# Fitting a minibinder to a helix-turn-helix domain

How does a small protein hold on to a surface that mixes greasy side chains with charged ones? Covering hydrocarbon releases ordered water, but covering a polar group costs energy unless a partner replaces the water it loses. Our target, a bacterial helix-turn-helix domain protein, poses both problems at once.

Target sequence: MIQLDIVFGAPVRYIQSMAEEIKRLFTVNEACTYLSISRMSLYRMMERKEIAPVKIGNRTLFDKRDLDEFIEKAKK

Starting binder, 87 residues: SPEEALRAVDFFADEADNGEVHPEGDLSALVDGIVDLGFNEKVVRRLARFAKKHGYADEMISILQRKAKTSPKAAELLRQFQAALAQ

Predicted structure:
Amino acid sequence: MIQLDIVFGAPVRYIQSMAEEIKRLFTVNEACTYLSISRMSLYRMMERKEIAPVKIGNRTLFDKRDLDEFIEKAKK
Amino acid sequence: SPEEALRAVDFFADEADNGEVHPEGDLSALVDGIVDLGFNEKVVRRLARFAKKHGYADEMISILQRKAKTSPKAAELLRQFQAALAQ
């Protein structure tokens, strides 16, 4: 099973792990969908330092672990 | 503060450059945010530049016209926005 599907020279299990790691960085749209909030609300969270963006060039991204941590904090 | 509003406009502009802004909902939320945060001439000029660059001017006017019916601050923003577009 593992060795039957190769993508980009890697076993499928590696690709799934890479996909999980890559998916750890959410775009603004993805973060808004994930948190069920507006883009303006996400912006205000960033301005209030309730979540820290990951900046790569001009791109604003969000670590899924930070989004999950925010959700856990909001439960309290 | 107008400084927060200015950064919000710049944030939305960066996202629009990446094709990530959905005008119907995102522009309405941005307008609400600017009204809430406060605005000055600099914010309005930046908003007008943003709208011109991405072809959002007509949609922004439509949104502002609707909000102006119940918000004096939105009415003032509309007036200043239209003036800035004419520049």

All structures and outcomes here are a model's predictions of binding, computed rather than measured. Each mutant is compared with the parent, the best design up to that point.

## The binder's second helix

What does D36E do? Binder Asp36 lies in the second helix and has no contacts we can assign, since the starting design finds no reliable docking position.

Result: The ranking is essentially unchanged, and the start remains the parent. Lengthening this acid by one carbon leaves the docking unsettled.

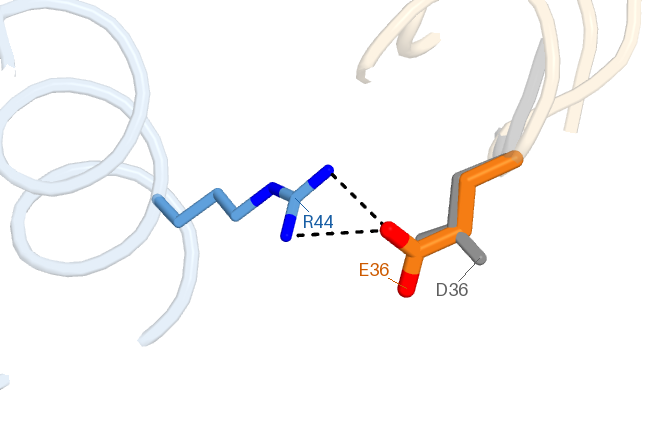
D36E near target Arg44, with the old side chain in gray, the new one in orange and target residues in blue. In every panel, a dashed line is a polar contact in that particular model; the text goes by what most predictions agree on, which may be fewer bonds.

What about A29E, which puts an acid in the same helix in place of Ala29, also without assignable contacts?

Result: The mutant ranks far higher and becomes the parent. It now has a defined pose, with Glu29 resting against target Ser38. A carboxylate plausibly suits this spot, beside a hydroxyl and near the start of an arginine-bearing target helix.

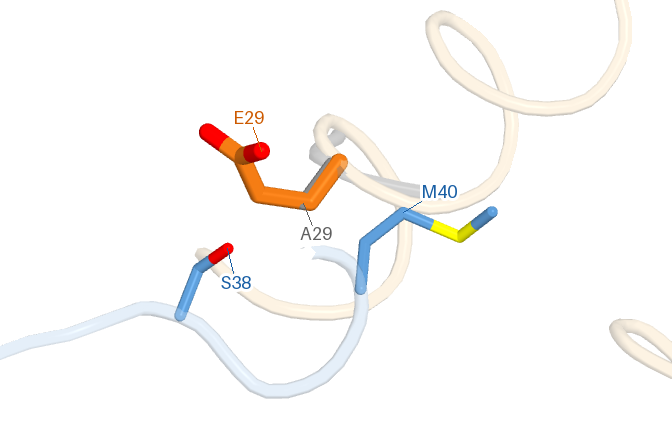
A29E with target Ser38 and Met40.

## The first helix, the loop and their neighbors

How does E4D+E15N+H22L+V31L fare? In the first helix, Glu4 lies against target Tyr43, bonding to it through the binder backbone, and against the like-charged target Glu47. Glu15 touches target Val28 and forms a salt bridge with Arg39. Loop residue His22 grazes target Asn29 and Arg39, while Val31 in the second helix has no lasting contact.

Result: The predicted effect is positive, and all four replacements carry forward. Asp4 only brushes Tyr43, Asn15 keeps Val28 and hydrogen-bonds to Arg39, Leu22 leans on Arg39, and Leu31 stays clear. Binder Asn18 and Glu20 gain bonds to the target backbone, while binder Arg7, Ala8 and Phe11 each lose some packing. Reduced repulsion from Glu47 may help, but no single replacement can be credited.

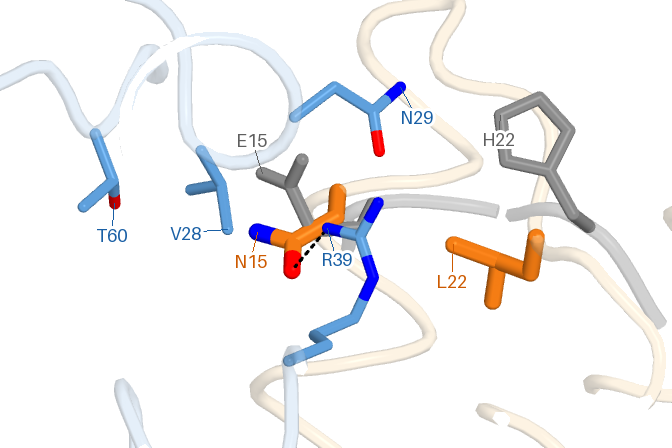
E15N and H22L with target Val28, Asn29, Arg39 and Thr60.

What happens with E20Y? From the loop, Glu20 nestles against target Val28 and Asn29, hydrogen-bonds to both backbone segments and the Asn29 side chain, and pairs with target Arg39.

Result: The mutant is strongly disfavored by the calculation, with no dependable pose. A neutral ring probably cannot replace a carboxylate that accepts several hydrogen bonds while balancing a charge.

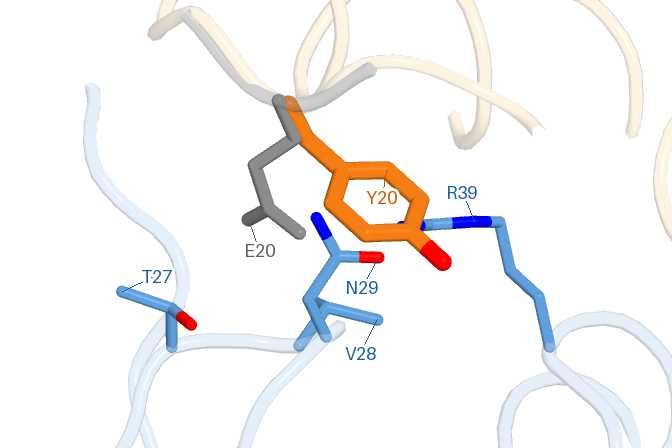
E20Y overlaid on the parent's pose, with target Thr27, Val28, Asn29 and Arg39.

And E29S? In this parent, binder Glu29 hydrogen-bonds to target Ser38 and touches Met40.

Result: The mutant ranks lower. Ser29 keeps the Met40 contact but not the hydrogen bond, suggesting that either the reach or the charge of glutamate matters.

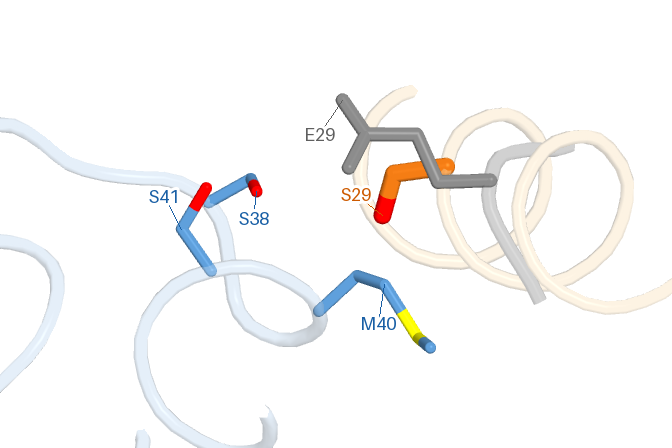
E29S with target Ser38, Met40 and Ser41.

What follows from D4L+R7Y+N18Y+D26R? In the first helix, Asp4 skims target Tyr43, Arg7 pairs with target Glu47, and Asn18 bonds to the backbone of target Asn58 while touching Arg59. In the second, Asp26 engages target Arg39 through packing, a salt bridge and a bond to its backbone.

Result: The predicted effect is sharply negative, and the docking becomes uncertain. Placing an arginine opposite Arg39 is one suspect, though the four changes cannot be separated.

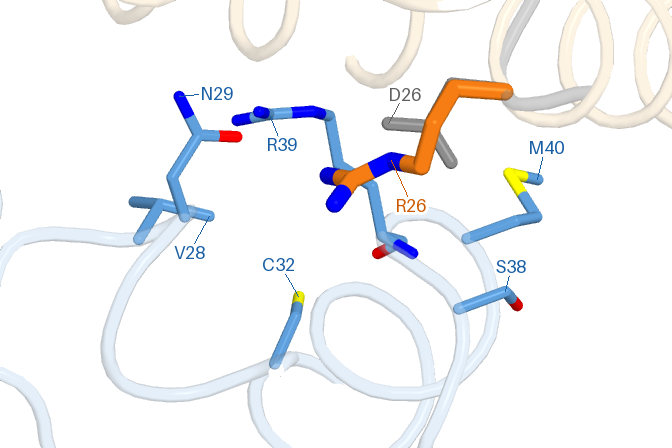
D26R overlaid on the parent's pose, with nearby target residues including Ser38, Arg39 and Met40.

What does N18R do alone, where Asn18 meets the target's Asn58 backbone and Arg59?

Result: It underperforms badly in silico. Arg18 retains the backbone bond and settles against Asn58, but leaves Arg59. Repulsion between the two arginines is a reasonable guess.

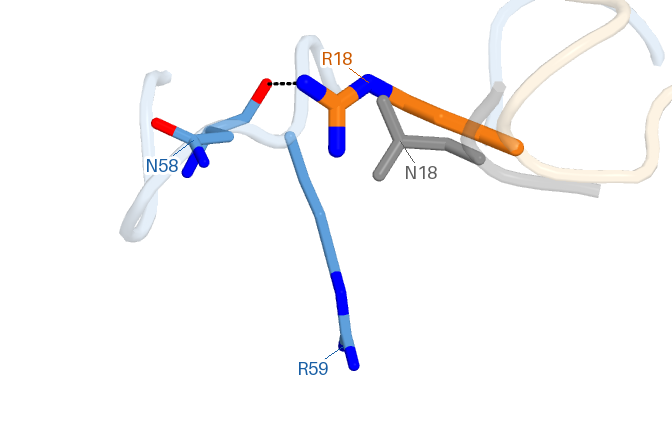
N18R with target Asn58 and Arg59.

How about E29D, which keeps the charge but shortens the side chain that reaches target Ser38 and Met40?

Result: The two rank about level, so Glu29 stays. Asp29 makes only glancing contact with either residue, and binder Asp26 loses its bond to the target's Arg39 backbone. Since aspartate is tolerated where serine and alanine fare worse, negative charge seems to count for more than the Ser38 bond.

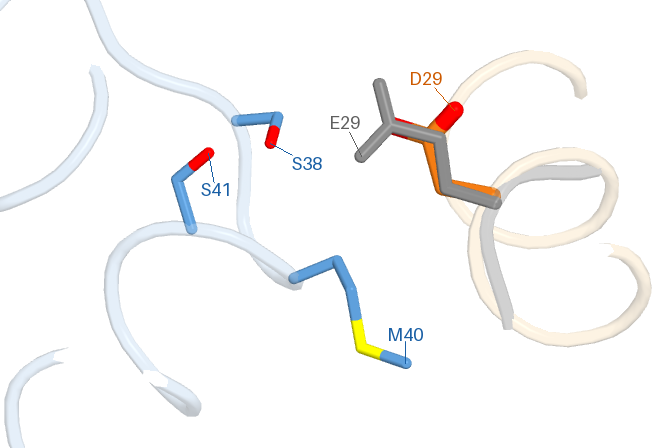
E29D with target Ser38, Met40 and Ser41.

What is the effect of F11I? Phe11 projects from the first helix into a patch formed by target Val28, Tyr43 and Met46.

Result: The mutant is far inferior by the score and has no trustworthy pose. Isoleucine is hydrophobic too, but its shorter, branched shape probably cannot span the patch.

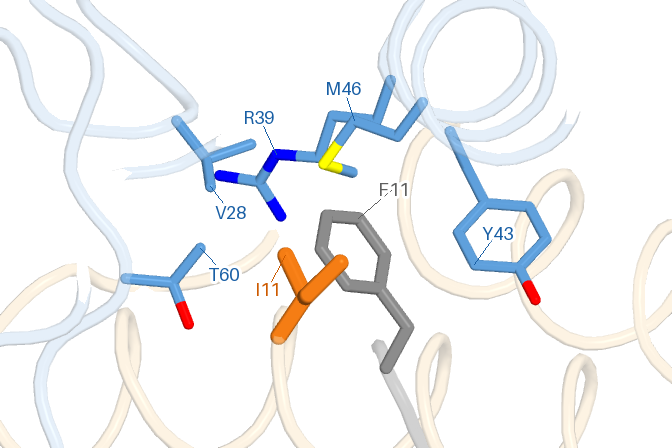
F11I with target Val28, Arg39, Tyr43, Met46 and Thr60.

Where does L22F+D26E+D36E+A86N land? Leu22 and Asp26 both lie against target Arg39, the latter adding a salt bridge and a bond to its backbone. Asp36 and Ala86, in the fifth helix, make no persistent contact.

Result: It ranks much lower, without a settled pose. Two larger side chains may crowd Arg39, although neither is isolated here.

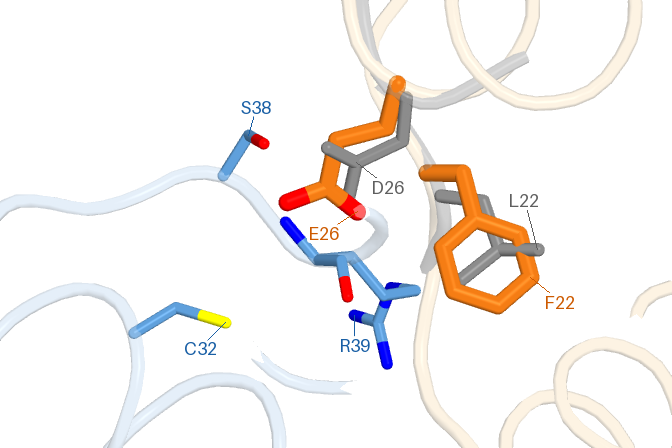
D26E and L22F overlaid on the parent's pose, with target Cys32, Ser38 and Arg39.

And F11W+F12Y+E20Q+E29D? Phe11 covers target Val28, Tyr43 and Met46, and neighboring Phe12 covers target Arg39 and Met40. Glu20 ties together target Val28, Asn29 and Arg39, while Glu29 meets target Ser38 and Met40.

Result: The calculation heavily disfavors this mutant and cannot place it reliably. E29D was neutral alone, so suspicion falls on the enlarged rings, the lost charge at position 20, or their combination.

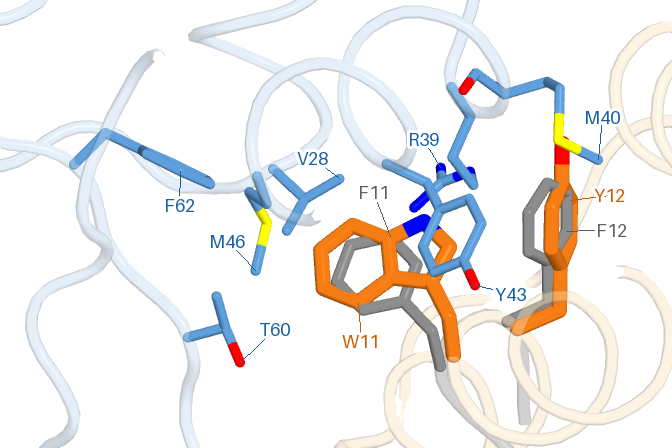
F11W and F12Y with surrounding target residues including Val28, Arg39, Met40, Tyr43 and Met46.

## The loop between the helices

What about E20F, which sets a ring with no hydroxyl where Glu20 bonds to target Val28, Asn29 and Arg39?

Result: The predicted effect is strongly negative. Phe20 lies against Asn29 and Arg39 but supplies no polar bonds. Binder Asn18 and Asp26 lose their bonds to the target backbone, and Asn15 its packing against Arg39, though binder Asp4 gains contacts with target Tyr43. Packing alone apparently cannot replace the carboxylate.

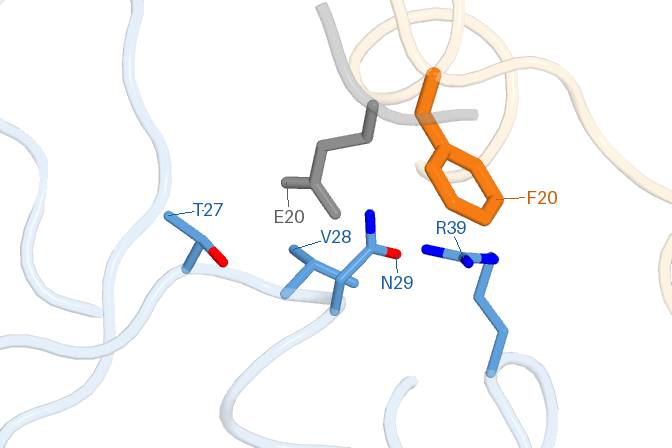
E20F with target Thr27, Val28, Asn29 and Arg39.

What does P23T do to a loop position where proline makes no regular contact with the target?

Result: The mutant outperforms its parent in silico and takes its place. Thr23 also stays off the target, but binder Leu30 now reaches target Met40, and Asp26 gives up its bond to the Arg39 backbone. The contacts offer no direct explanation; removing proline's constraint may let the second helix settle differently.

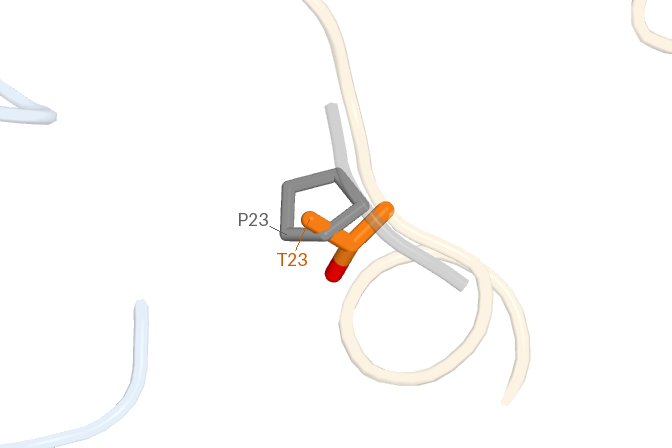
P23T, with no target residue near enough to draw.

How does E20R fare? In the new parent, Glu20 still bonds to the backbone of target Val28 and Asn29 and pairs with Arg39.

Result: It falls far below the parent in rank, with no credible pose. Arginine donates hydrogen bonds where glutamate accepted them, and likely repels Arg39.

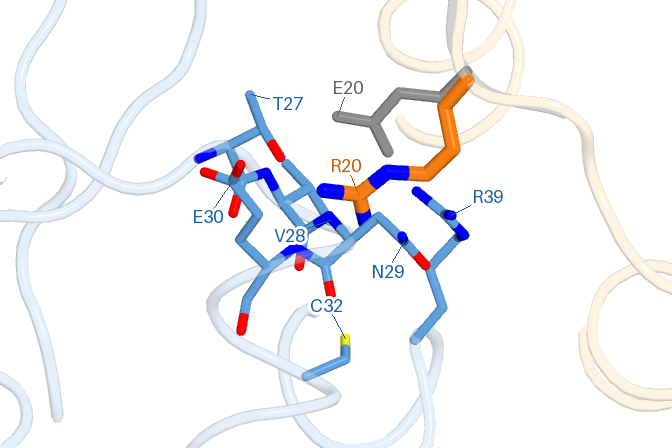
E20R overlaid on the parent's pose, with nearby target residues including Val28, Asn29 and Arg39.

## Around the target's Arg39 helix

What comes of F12L, at the first-helix ring lying across target Arg39 and Met40?

Result: The mutant is greatly inferior by the score. Leu12 touches the same two residues, and binder Glu29 even gains a salt bridge with target Arg44, so the contacts do not explain the drop. Perhaps a flat ring fits against arginine and methionine better than leucine can.

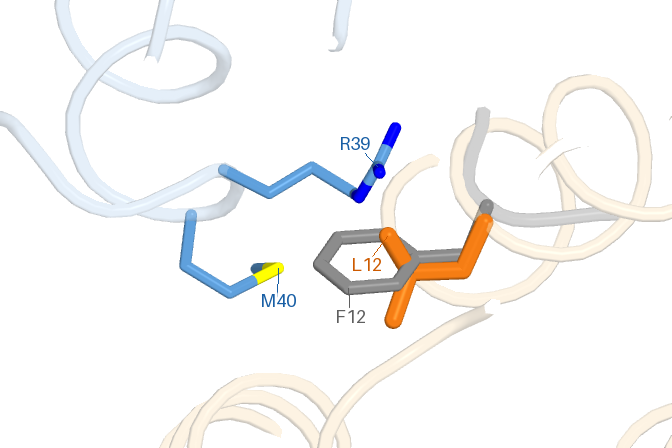
F12L with target Arg39 and Met40.

And R7Y alone, where binder Arg7 forms a salt bridge with target Glu47?

Result: It underperforms in silico. Tyr7 merely grazes target Tyr43, and the backbone of binder Ala8 loses its hydrogen bond to that residue. The ion pair probably helps seat this part of the helix.

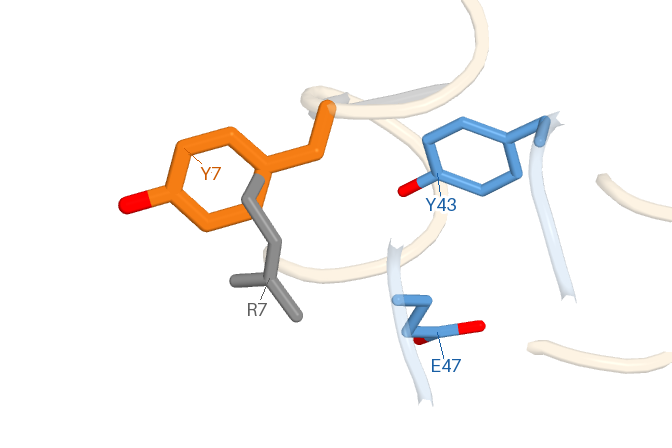
R7Y with target Tyr43 and Glu47.

What does N15E+L22K+E29S+L37I do? Asn15 touches target Val28 and bonds to Arg39, which Leu22 also contacts. Glu29 meets target Ser38 and Met40, and Leu37 in the second helix has no consistent partner.

Result: The predicted effect is large and negative. Glu15 forms a salt bridge with Arg39, but Lys22 leaves that residue and only skims target Asn29. Ser29 and Ile37 make faint contacts around Met40. Binder Ala8, Asn18 and Glu20 each lose a hydrogen bond, while Asp4 bonds to target Tyr43 but approaches the like-charged Glu47. E29S was unfavorable alone, and lysine near Arg39 may add to the cost.

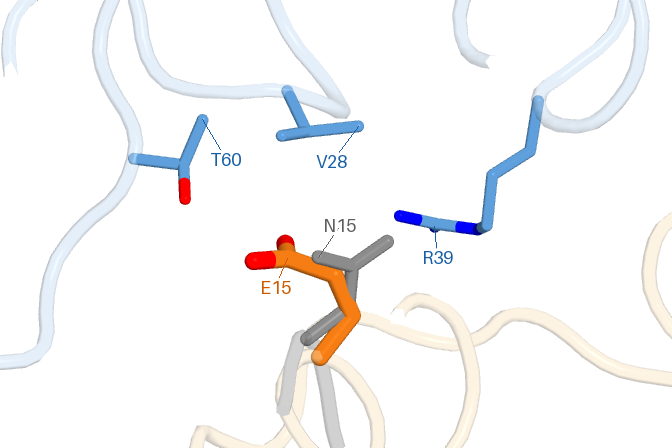
N15E with target Val28, Arg39 and Thr60.

How does E20Y behave now that the loop carries Thr23, with Glu20 holding target Val28, Asn29 and Arg39?

Result: Again it ranks far lower and cannot be docked with confidence. The altered loop appears just as dependent on the carboxylate.

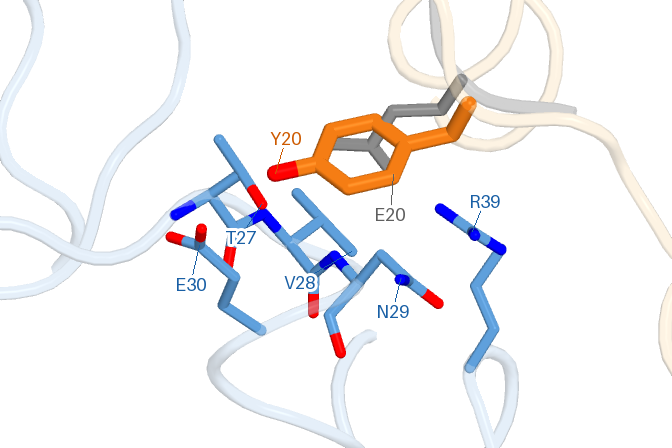
E20Y overlaid on the parent's pose, with target Thr27, Val28, Asn29, Glu30 and Arg39.

What about D26E alone, lengthening the acid that rests against target Arg39 and pairs with its charge?

Result: The calculation disfavors it. Glu26 keeps both interactions, so the contacts give no clear reason. The extra carbon may worsen the geometry or add flexibility that must be lost on binding.

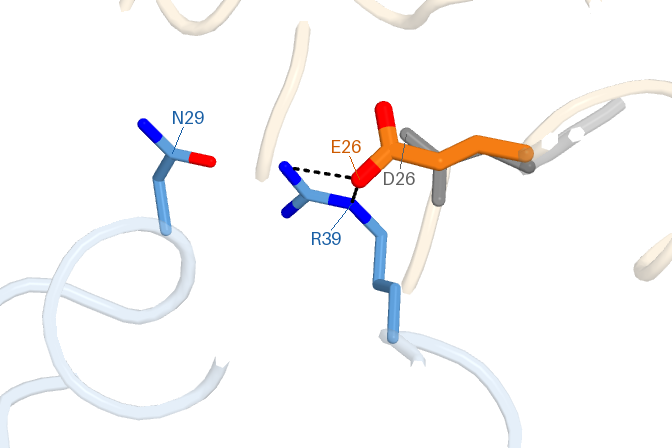
D26E with target Asn29 and Arg39.

## What this target asks of a binder

The best design carries E4D+E15N+H22L+P23T+A29E+V31L. It ranks far above the start and has a confidently predicted interface.

Final sequence: SPEDALRAVDFFADNADNGEVLTEGDLSELLDGIVDLGFNEKVVRRLARFAKKHGYADEMISILQRKAKTSPKAAELLRQFQAALAQ

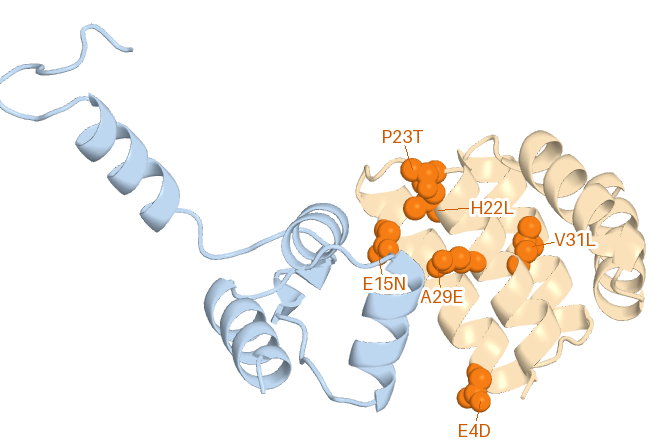
The final complex, with the target in pale blue, the binder in pale orange and side chains that differ from the start as orange spheres.

The predictions favor two phenylalanines at the center: binder Phe11 over target Val28, Tyr43 and Met46, and Phe12 over target Arg39 and Met40. Around them, they favor acids: Glu20 for the target's Val28 and Asn29 backbone and Arg39, the short Asp26 for Arg39, and glutamate or aspartate at binder position 29 near target Ser38. Binder Asn15 and Leu22 also flank Arg39, though neither was tested alone.

At the edges, the favored pattern has binder Arg7 paired with target Glu47, neutral Asn18 beside target Asn58 and Arg59, and threonine in place of proline at loop position 23. The predictions argue against aliphatic substitutes for either ring, against giving up the carboxylate at position 20, and against positive charges facing target Arg39 or Arg59.